Substitutions in a minibinder against a Hexamita inflata protein

The target is the transcription activator effector binding protein of Hexamita inflata, possibly a single domain of it.

Target sequence: MCSIYMQIENIESIHGYAMSAEASYSESPNLHYALCGKVTNLNLREALFVFQCLDTPVVLSNPKCKYMCLIGKYHPLDSIDGVQQHTIPGGKVLTLIHQGSHGSVEPTYAKLMEEVQKKQLKLRSAPFQIYLNDCTEVKEEDQLTKVCVPIE

Starting minibinder sequence: GRKFFLFGKIYDTREEVIDAAIKSARSRSSEALAPVIDAFEEKLKGVDDELLSDAARLLYRAFRIFNR

Co-folded model of the target and the binder:
Amino acid sequence: MCSIYMQIENIESIHGYAMSAEASYSESPNLHYALCGKVTNLNLREALFVFQCLDTPVVLSNPKCKYMCLIGKYHPLDSIDGVQQHTIPGGKVLTLIHQGSHGSVEPTYAKLMEEVQKKQLKLRSAPFQIYLNDCTEVKEEDQLTKVCVPIE
Amino acid sequence: GRKFFLFGKIYDTREEVIDAAIKSARSRSSEALAPVIDAFEEKLKGVDDELLSDAARLLYRAFRIFNR
């Protein structure tokens, strides 16, 4: 059940194989493809595809955003020679489900940051997003992305 | 012999399951992604038998998520 309401939830740490880039947000799929190529010899049955913007919030017009792409689990990972790991620490997160194209995500980050300001919440770390699309056929308007803002 | 499971079908050889995964990715992707798909095909050839179905599924998921 995908929540359409902004909510606060606790999540476990996400342990990911990771690659970083300084590029536009729209180029991030290329980094995910490259990362998939490095980890194909692993058991990733319930793996999560995750994006974390180190220069928060996501700004679509910025050609040099600093970000990481992760393929991860809620469990520790085995090491792979030449593949870095990154852990998104678990804890309290303010979340909102973005429905629609990944290119339209910026307003969803804006809504979350507005709530942070309104409620005077304290940020714990950089926001991230988890891609919720499964193996079923998904039209662009039906894509779901959970945007997560770690708070104290 | 080892059987390979992908998308509700059973395949007798690693070559068959790789071909099935790659054909599926190509049919659902723009021509601009052909070099990426070719590179994944080569990587799958090196994946251990016990992990091959999961690796093929991971590839497919990535194309489902980011192909647009």

All structures here are modeled, so every effect on binding is a prediction rather than a measurement.

Trial 1 makes Phe5→Glu + Leu59→Ile in the binder, and computed binding goes up sharply. The starting design has no reliable placement on the target, whereas this variant settles into one. Glu5, on the first strand, forms a salt bridge with target Arg45, while Ile59, on helix 3, only grazes target Cys36 and Thr40. Charge pairing or a better seated helix could be responsible, but the effects cannot be separated. The variant becomes the parent.

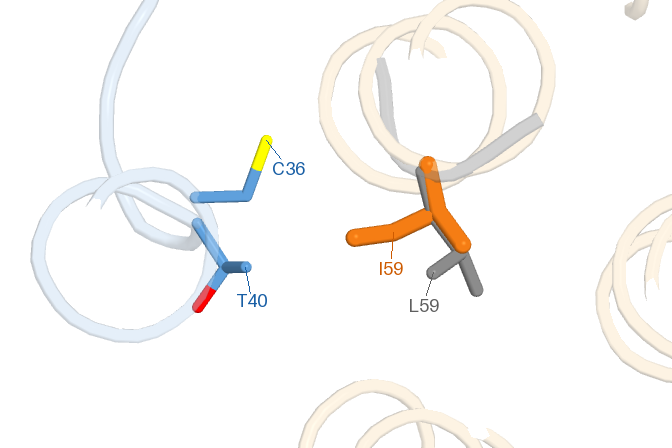
Leu59→Ile beside target Cys36 and Thr40, with the old side chain in gray, the new one in orange and target residues in blue. These views use one predicted model apiece and draw its polar contacts as dashes; the text follows the consensus of the predictions, so the two can differ.

Trial 2, Leu58→Tyr, ranks far lower than the parent. Leu58 sits on helix 3 and rests against target Cys36 and Phe49, a nonpolar surface well suited to leucine. With tyrosine, the model no longer places the binder with confidence. The longer, rigid ring and its hydroxyl are probably hard to accommodate here.

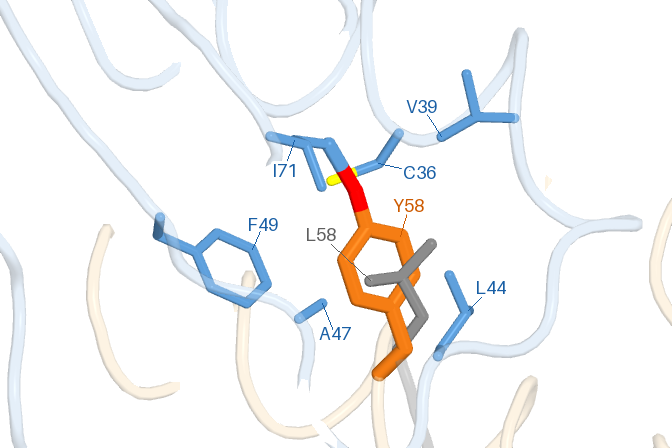
Leu58→Tyr among target Cys36, Val39, Leu44, Ala47, Phe49 and Ile71.

In trial 3, Leu58→Ala sends computed binding steeply down, and no dependable complex emerges. A methyl group presumably cannot reach target Cys36 and Phe49 as leucine does. Together with the tyrosine result, this suggests a site that must be filled but has little spare room, and Leu58 stays.

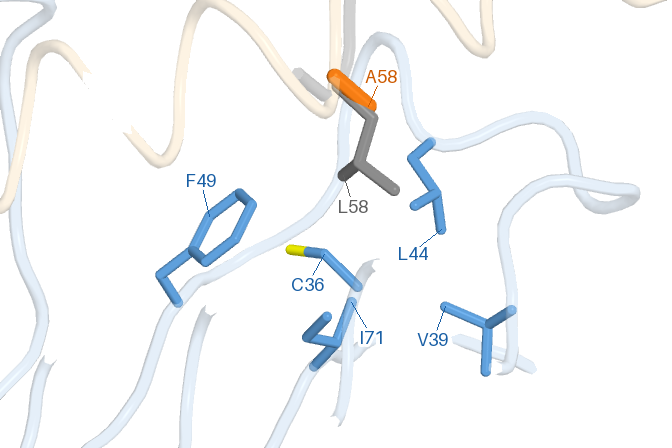
Leu58→Ala with target Cys36, Val39, Leu44, Phe49 and Ile71.

Trial 4 combines Ile65→His + Phe66→Val and ranks much lower. At the end of the parent's helix 3, Ile65 lies against target Phe49, Tyr131 and Asp134, and Phe66 nestles among target Pro29, His32, Tyr33, Phe49 and Tyr131. The variant has no trustworthy binding mode. A more polar histidine and a smaller valine could each cover this aromatic patch less well, though their shares of the loss are unknown. Neither is kept.

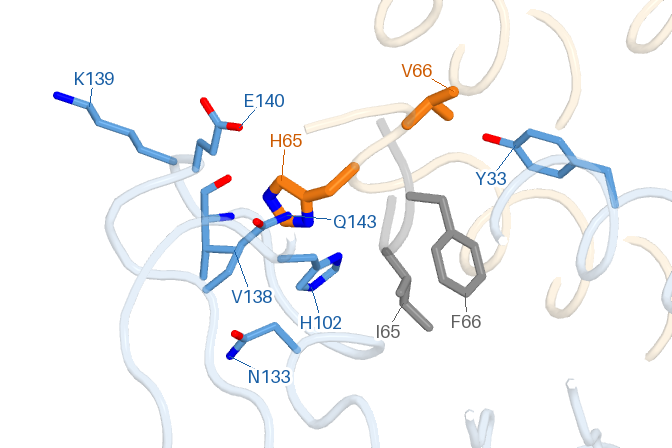
Ile65→His + Phe66→Val laid onto the parent's pose, with target residues including Tyr33, His102, Asn133 and Gln143.

With Leu51→Phe in trial 5, computed binding is essentially unchanged. This binder loop residue touches target Asn41 and Asn43, and the ring adds Leu42. Elsewhere, binder Lys43, Leu58 and Arg68 pick up target Thr40, Ile71 and Pro29, respectively. The extra contact brings no clear benefit, perhaps because a largely polar target loop offers a ring little to bury itself in. The parent keeps its leucine.

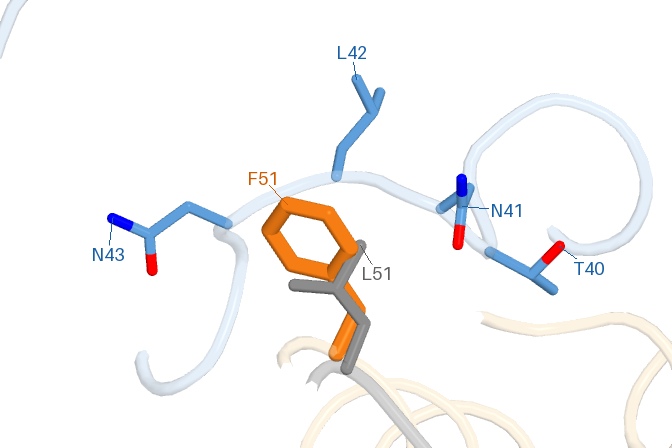
Leu51→Phe next to target Thr40, Asn41, Leu42 and Asn43.

Trial 6 introduces Ala62→Tyr, and computed binding drops a long way. Ala62, on helix 3, fits against the rings of target Tyr33 and Phe49, and with tyrosine the binder's position becomes uncertain. The likely reason is steric: alanine lets the helix approach closely, whereas a large ring would hold it away. Ala62 is retained.

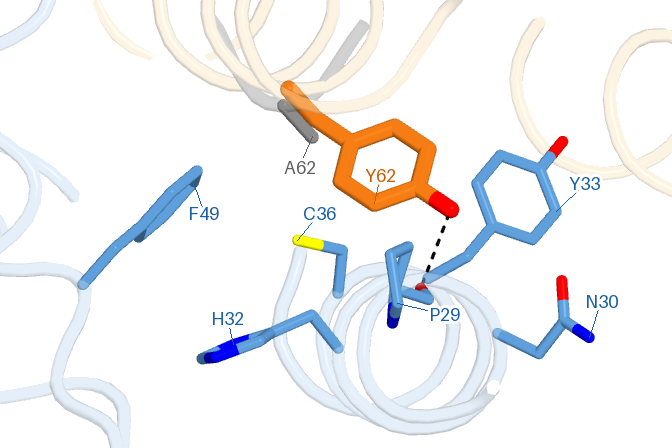
Ala62→Tyr with target Pro29, Asn30, His32, Tyr33, Cys36 and Phe49.

Asp54→Ser + Phe66→Ser, in trial 7, ranks far below the parent. Asp54, early in helix 3, normally lies against target Arg45 and pairs with its charge, while Phe66 occupies the aromatic patch at the other end. Serine supplies neither a charge nor a broad nonpolar face, and no convincing complex is predicted. The pair is dropped, with no way to apportion the loss.

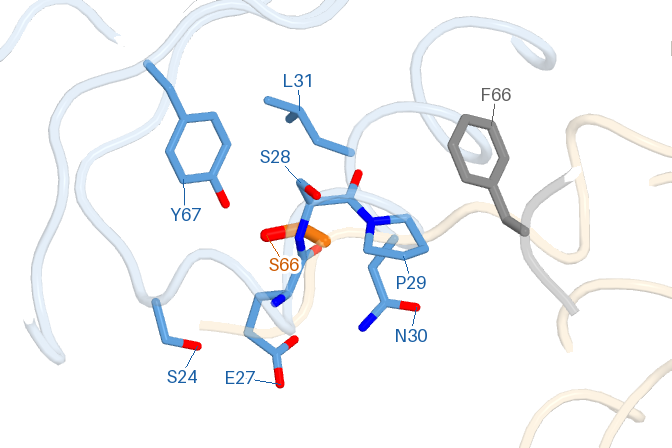
Phe66→Ser laid onto the parent's pose, with target residues including Glu27, Ser28, Pro29 and Asn30.

Trial 8, Arg61→Gln, ranks about level with the parent. On helix 3, glutamine preserves arginine's hydrogen bond to the backbone of target Ala47 and its contact with Phe49, but gives up the salt bridge to target Asp134. Binder Asp54 and Leu58 gain contact with target Leu44 and Ile71, respectively. Target Arg45 loses both its salt bridge to binder Glu5 and its close approach to the like charge of binder Arg57. These shifts may offset one another, and the Asp134 bridge looks dispensable. Arg61 remains.

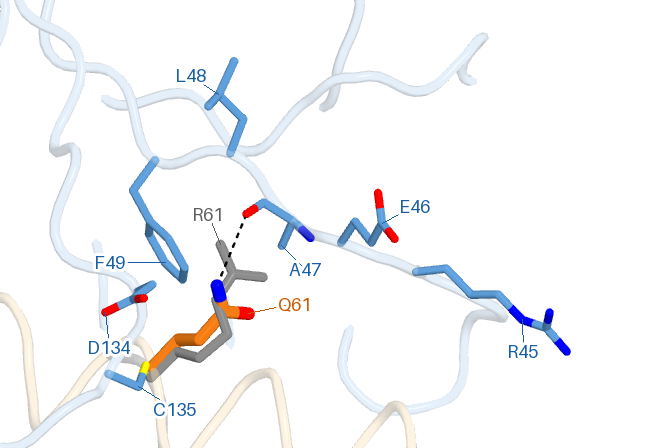
Arg61→Gln alongside target Arg45 through Phe49, Asp134 and Cys135.

In trial 9, Glu5→Leu + Ala62→Val takes computed binding down by a large margin. Leu5 cannot pair with target Arg45 and finds no stable partner. Val62 keeps target Tyr33 and Phe49 and adds His32 and Cys36. Binder Leu58 reaches target Ile71, binder Arg57 moves clear of target Arg45, and binder Arg64 loses its salt bridge to target Glu137. Valine's added contacts may reflect crowding, which would agree with trial 6, but the change at position 5 could also contribute. Both are discarded.

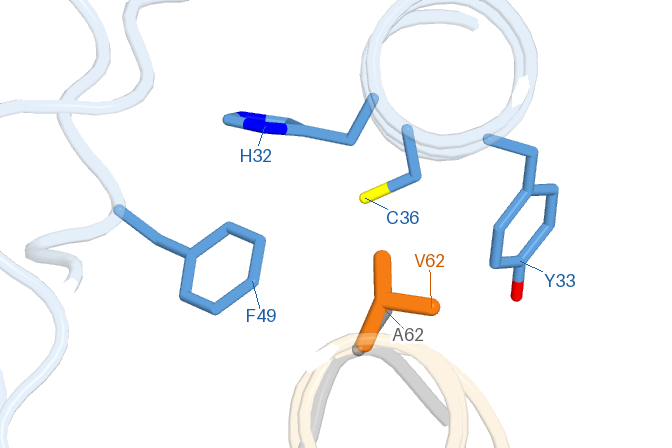
Ala62→Val amid target His32, Tyr33, Cys36 and Phe49.

Trial 10 makes Phe63→Tyr, which ranks far lower. Phe63, on helix 3, leans on target Tyr33, and adding just a hydroxyl leaves the binder without a well-defined placement. That contact alone does not explain so large an effect. Possibly the hydroxyl would be buried without a hydrogen-bonding partner, either at the interface or within the binder.

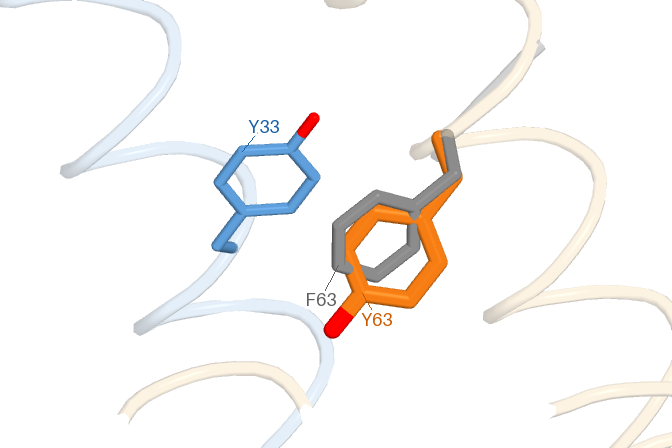
Phe63→Tyr beside target Tyr33.

Computed binding goes down in trial 11, with Leu58→Met + Asn67→Met. Met58 still touches target Cys36 but trades Phe49 for Val39 and Thr40. In the binder's tail, Asn67 only brushes target Tyr33 and Gln143, whereas Met67 makes a backbone hydrogen bond to Tyr33. Binder Glu5 loses its bridge to target Arg45, and binder Leu33 loses contact with target Tyr33. A poorer fit at position 58 would agree with the earlier substitutions there, though it is not isolated here. The parent stands.

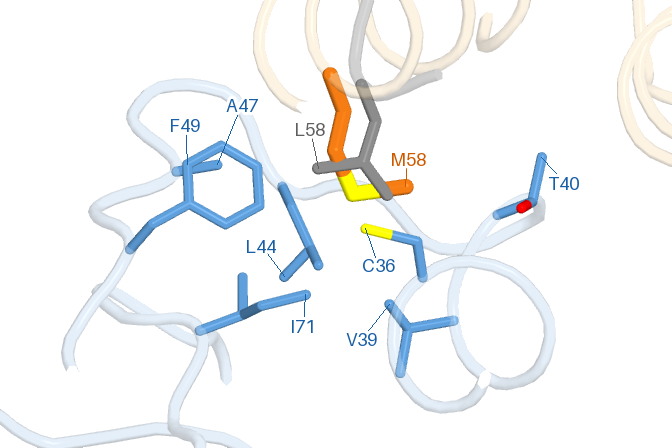
Leu58→Met among target residues including Cys36, Val39, Thr40 and Phe49.

Trial 12, Glu5→Leu + Phe63→Trp, ranks much lower and gives no reliable arrangement of the two chains. Leucine removes the charge that pairs with target Arg45, and tryptophan puts a larger ring where Phe63 meets target Tyr33. The indole may fit poorly, as tyrosine seems to, but either substitution could matter, and neither is carried forward.

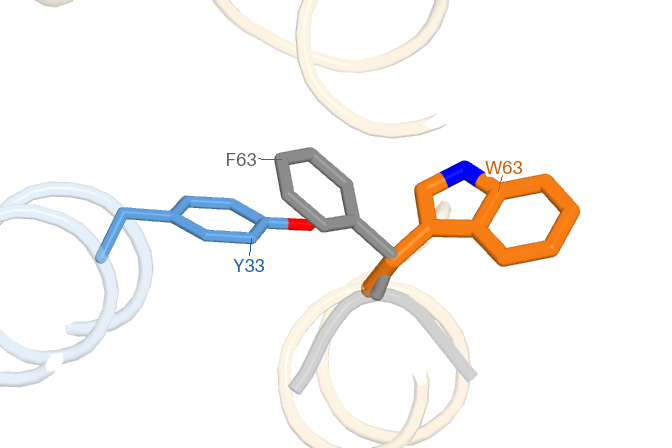
Phe63→Trp next to target Tyr33.

Trial 13 pairs Leu33→Tyr + Phe63→Ile, and the variant ranks lower. Binder position 33, on helix 2, and position 63 both contact target Tyr33 before and after the change, while the salt bridge from binder Glu5 to target Arg45 disappears. The contacts say little about the cause, since trial 8 loses that bridge without a net penalty. The new shapes may simply enclose the target ring less snugly. The parent is unchanged.

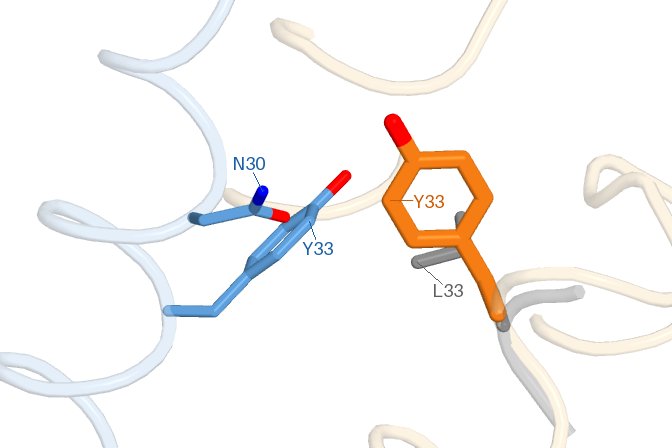
Binder Leu33→Tyr with target Asn30 and Tyr33.

With Phe63→Asp in trial 14, computed binding falls sharply. The short carboxylate scarcely reaches target Tyr33. Farther away, target Arg45 loses its salt bridges to binder Glu5 and Asp54 and its proximity to binder Arg57, suggesting a shift across the interface. Exchanging a nonpolar ring for a charge that is costly to bury is a plausible cause, and Phe63 stays.

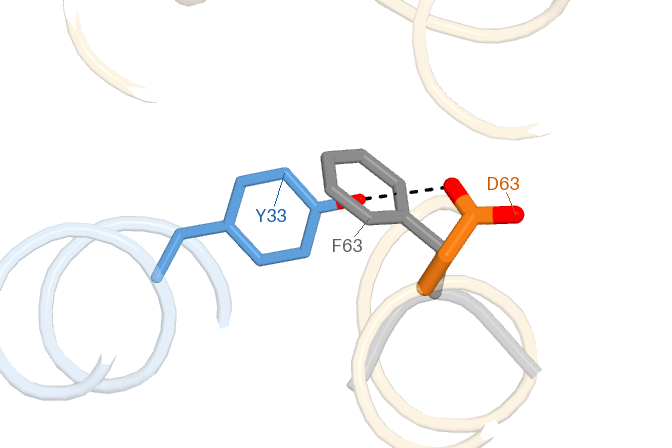
Phe63→Asp shown with target Tyr33.

Trial 15 makes Phe7→Asp + Asn67→Gly, and computed binding goes up. In a binder loop, Phe7 lies against target Cys135, whereas Asp7 only skims Thr136. Gly67 replaces asparagine's marginal contacts with a backbone hydrogen bond to target Tyr33. Binder Leu58 gains target Ile71, although binder Glu5 and Arg64 lose their salt bridges to target Arg45 and Glu137. Glycine may ease the turn out of the helix, and aspartate may suit an exposed loop. Neither can be credited alone, especially as Met67 makes a similar bond in a lower-ranked variant. Both substitutions pass into the new parent.

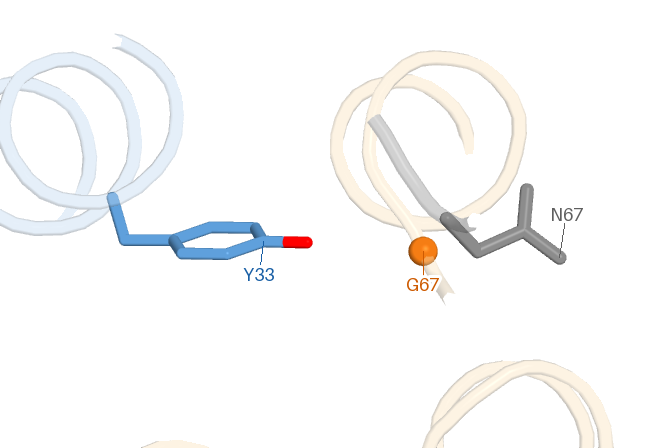
Asn67→Gly beside target Tyr33.

Trial 16, Arg57→Gln, ranks higher than that parent. Arg57, on helix 3, makes only glancing contact with target Arg45, which carries the same charge, whereas neutral glutamine settles against it. The salt bridge from binder Glu5 to Arg45 returns, binder Leu51 and Asp54 gain target Asn41 and Asn43, respectively, and binder Leu58 lets go of target Ile71. Relief of charge repulsion probably allows this end of the interface to close up, and the substitution is kept.

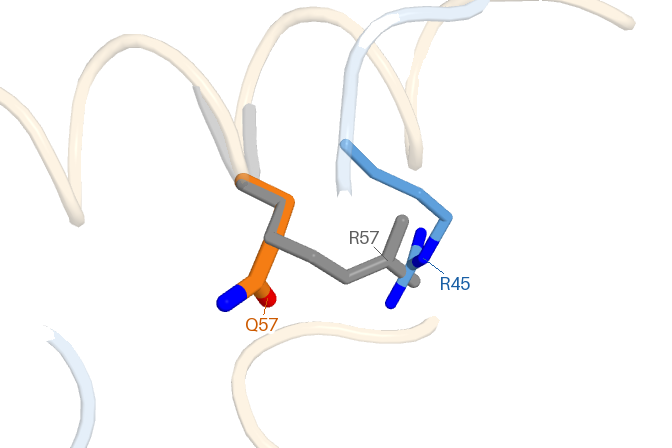
Arg57→Gln next to target Arg45.

The best design overall carries Phe5→Glu + Phe7→Asp + Arg57→Gln + Leu59→Ile + Asn67→Gly. It ranks far higher than the start, and its interface is predicted with confidence.

Final sequence: GRKFELDGKIYDTREEVIDAAIKSARSRSSEALAPVIDAFEEKLKGVDDELLSDAAQLIYRAFRIFGR

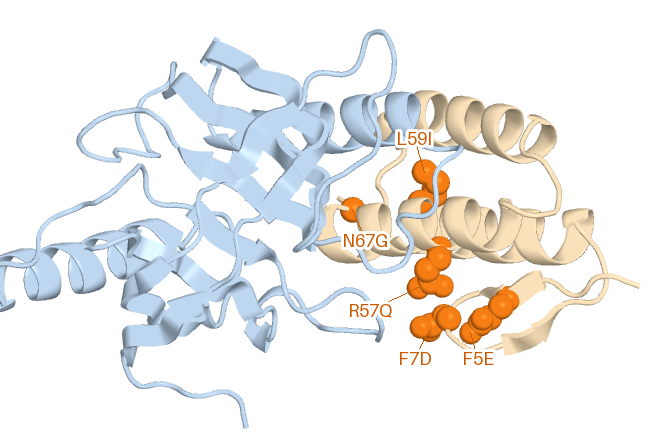
The whole final complex, with the target in pale blue, the binder in pale orange and side chains that differ from the start as orange spheres.

The predictions favor a binder that lays a closely fitted nonpolar face of helix 3 across target Tyr33, Cys36 and Phe49. That means a medium aliphatic leucine at 58, a small alanine at 62 and an unsubstituted phenyl ring at 63. Ile65 and Phe66 extend this face toward target Tyr131 and appear to need their hydrophobic bulk, though the evidence comes only from paired substitutions. Binder Leu33, Val36 and Phe40 on helix 2 help surround target Tyr33, and the backbone of Gly67 hydrogen bonds to it.

Around target Arg45, the models favor acidic or neutral polar partners, here binder Glu5, Asp54 and Gln57, although the Glu5 bridge does not consistently track the ranking. There is some freedom at binder position 61, where arginine and glutamine both reach the target backbone, and at 51, which accepts leucine or phenylalanine. For predicted binding, the things to avoid are a positive charge at 57, a much larger or smaller side chain at 58, bulk at 62, and a hydroxyl or carboxylate at 63.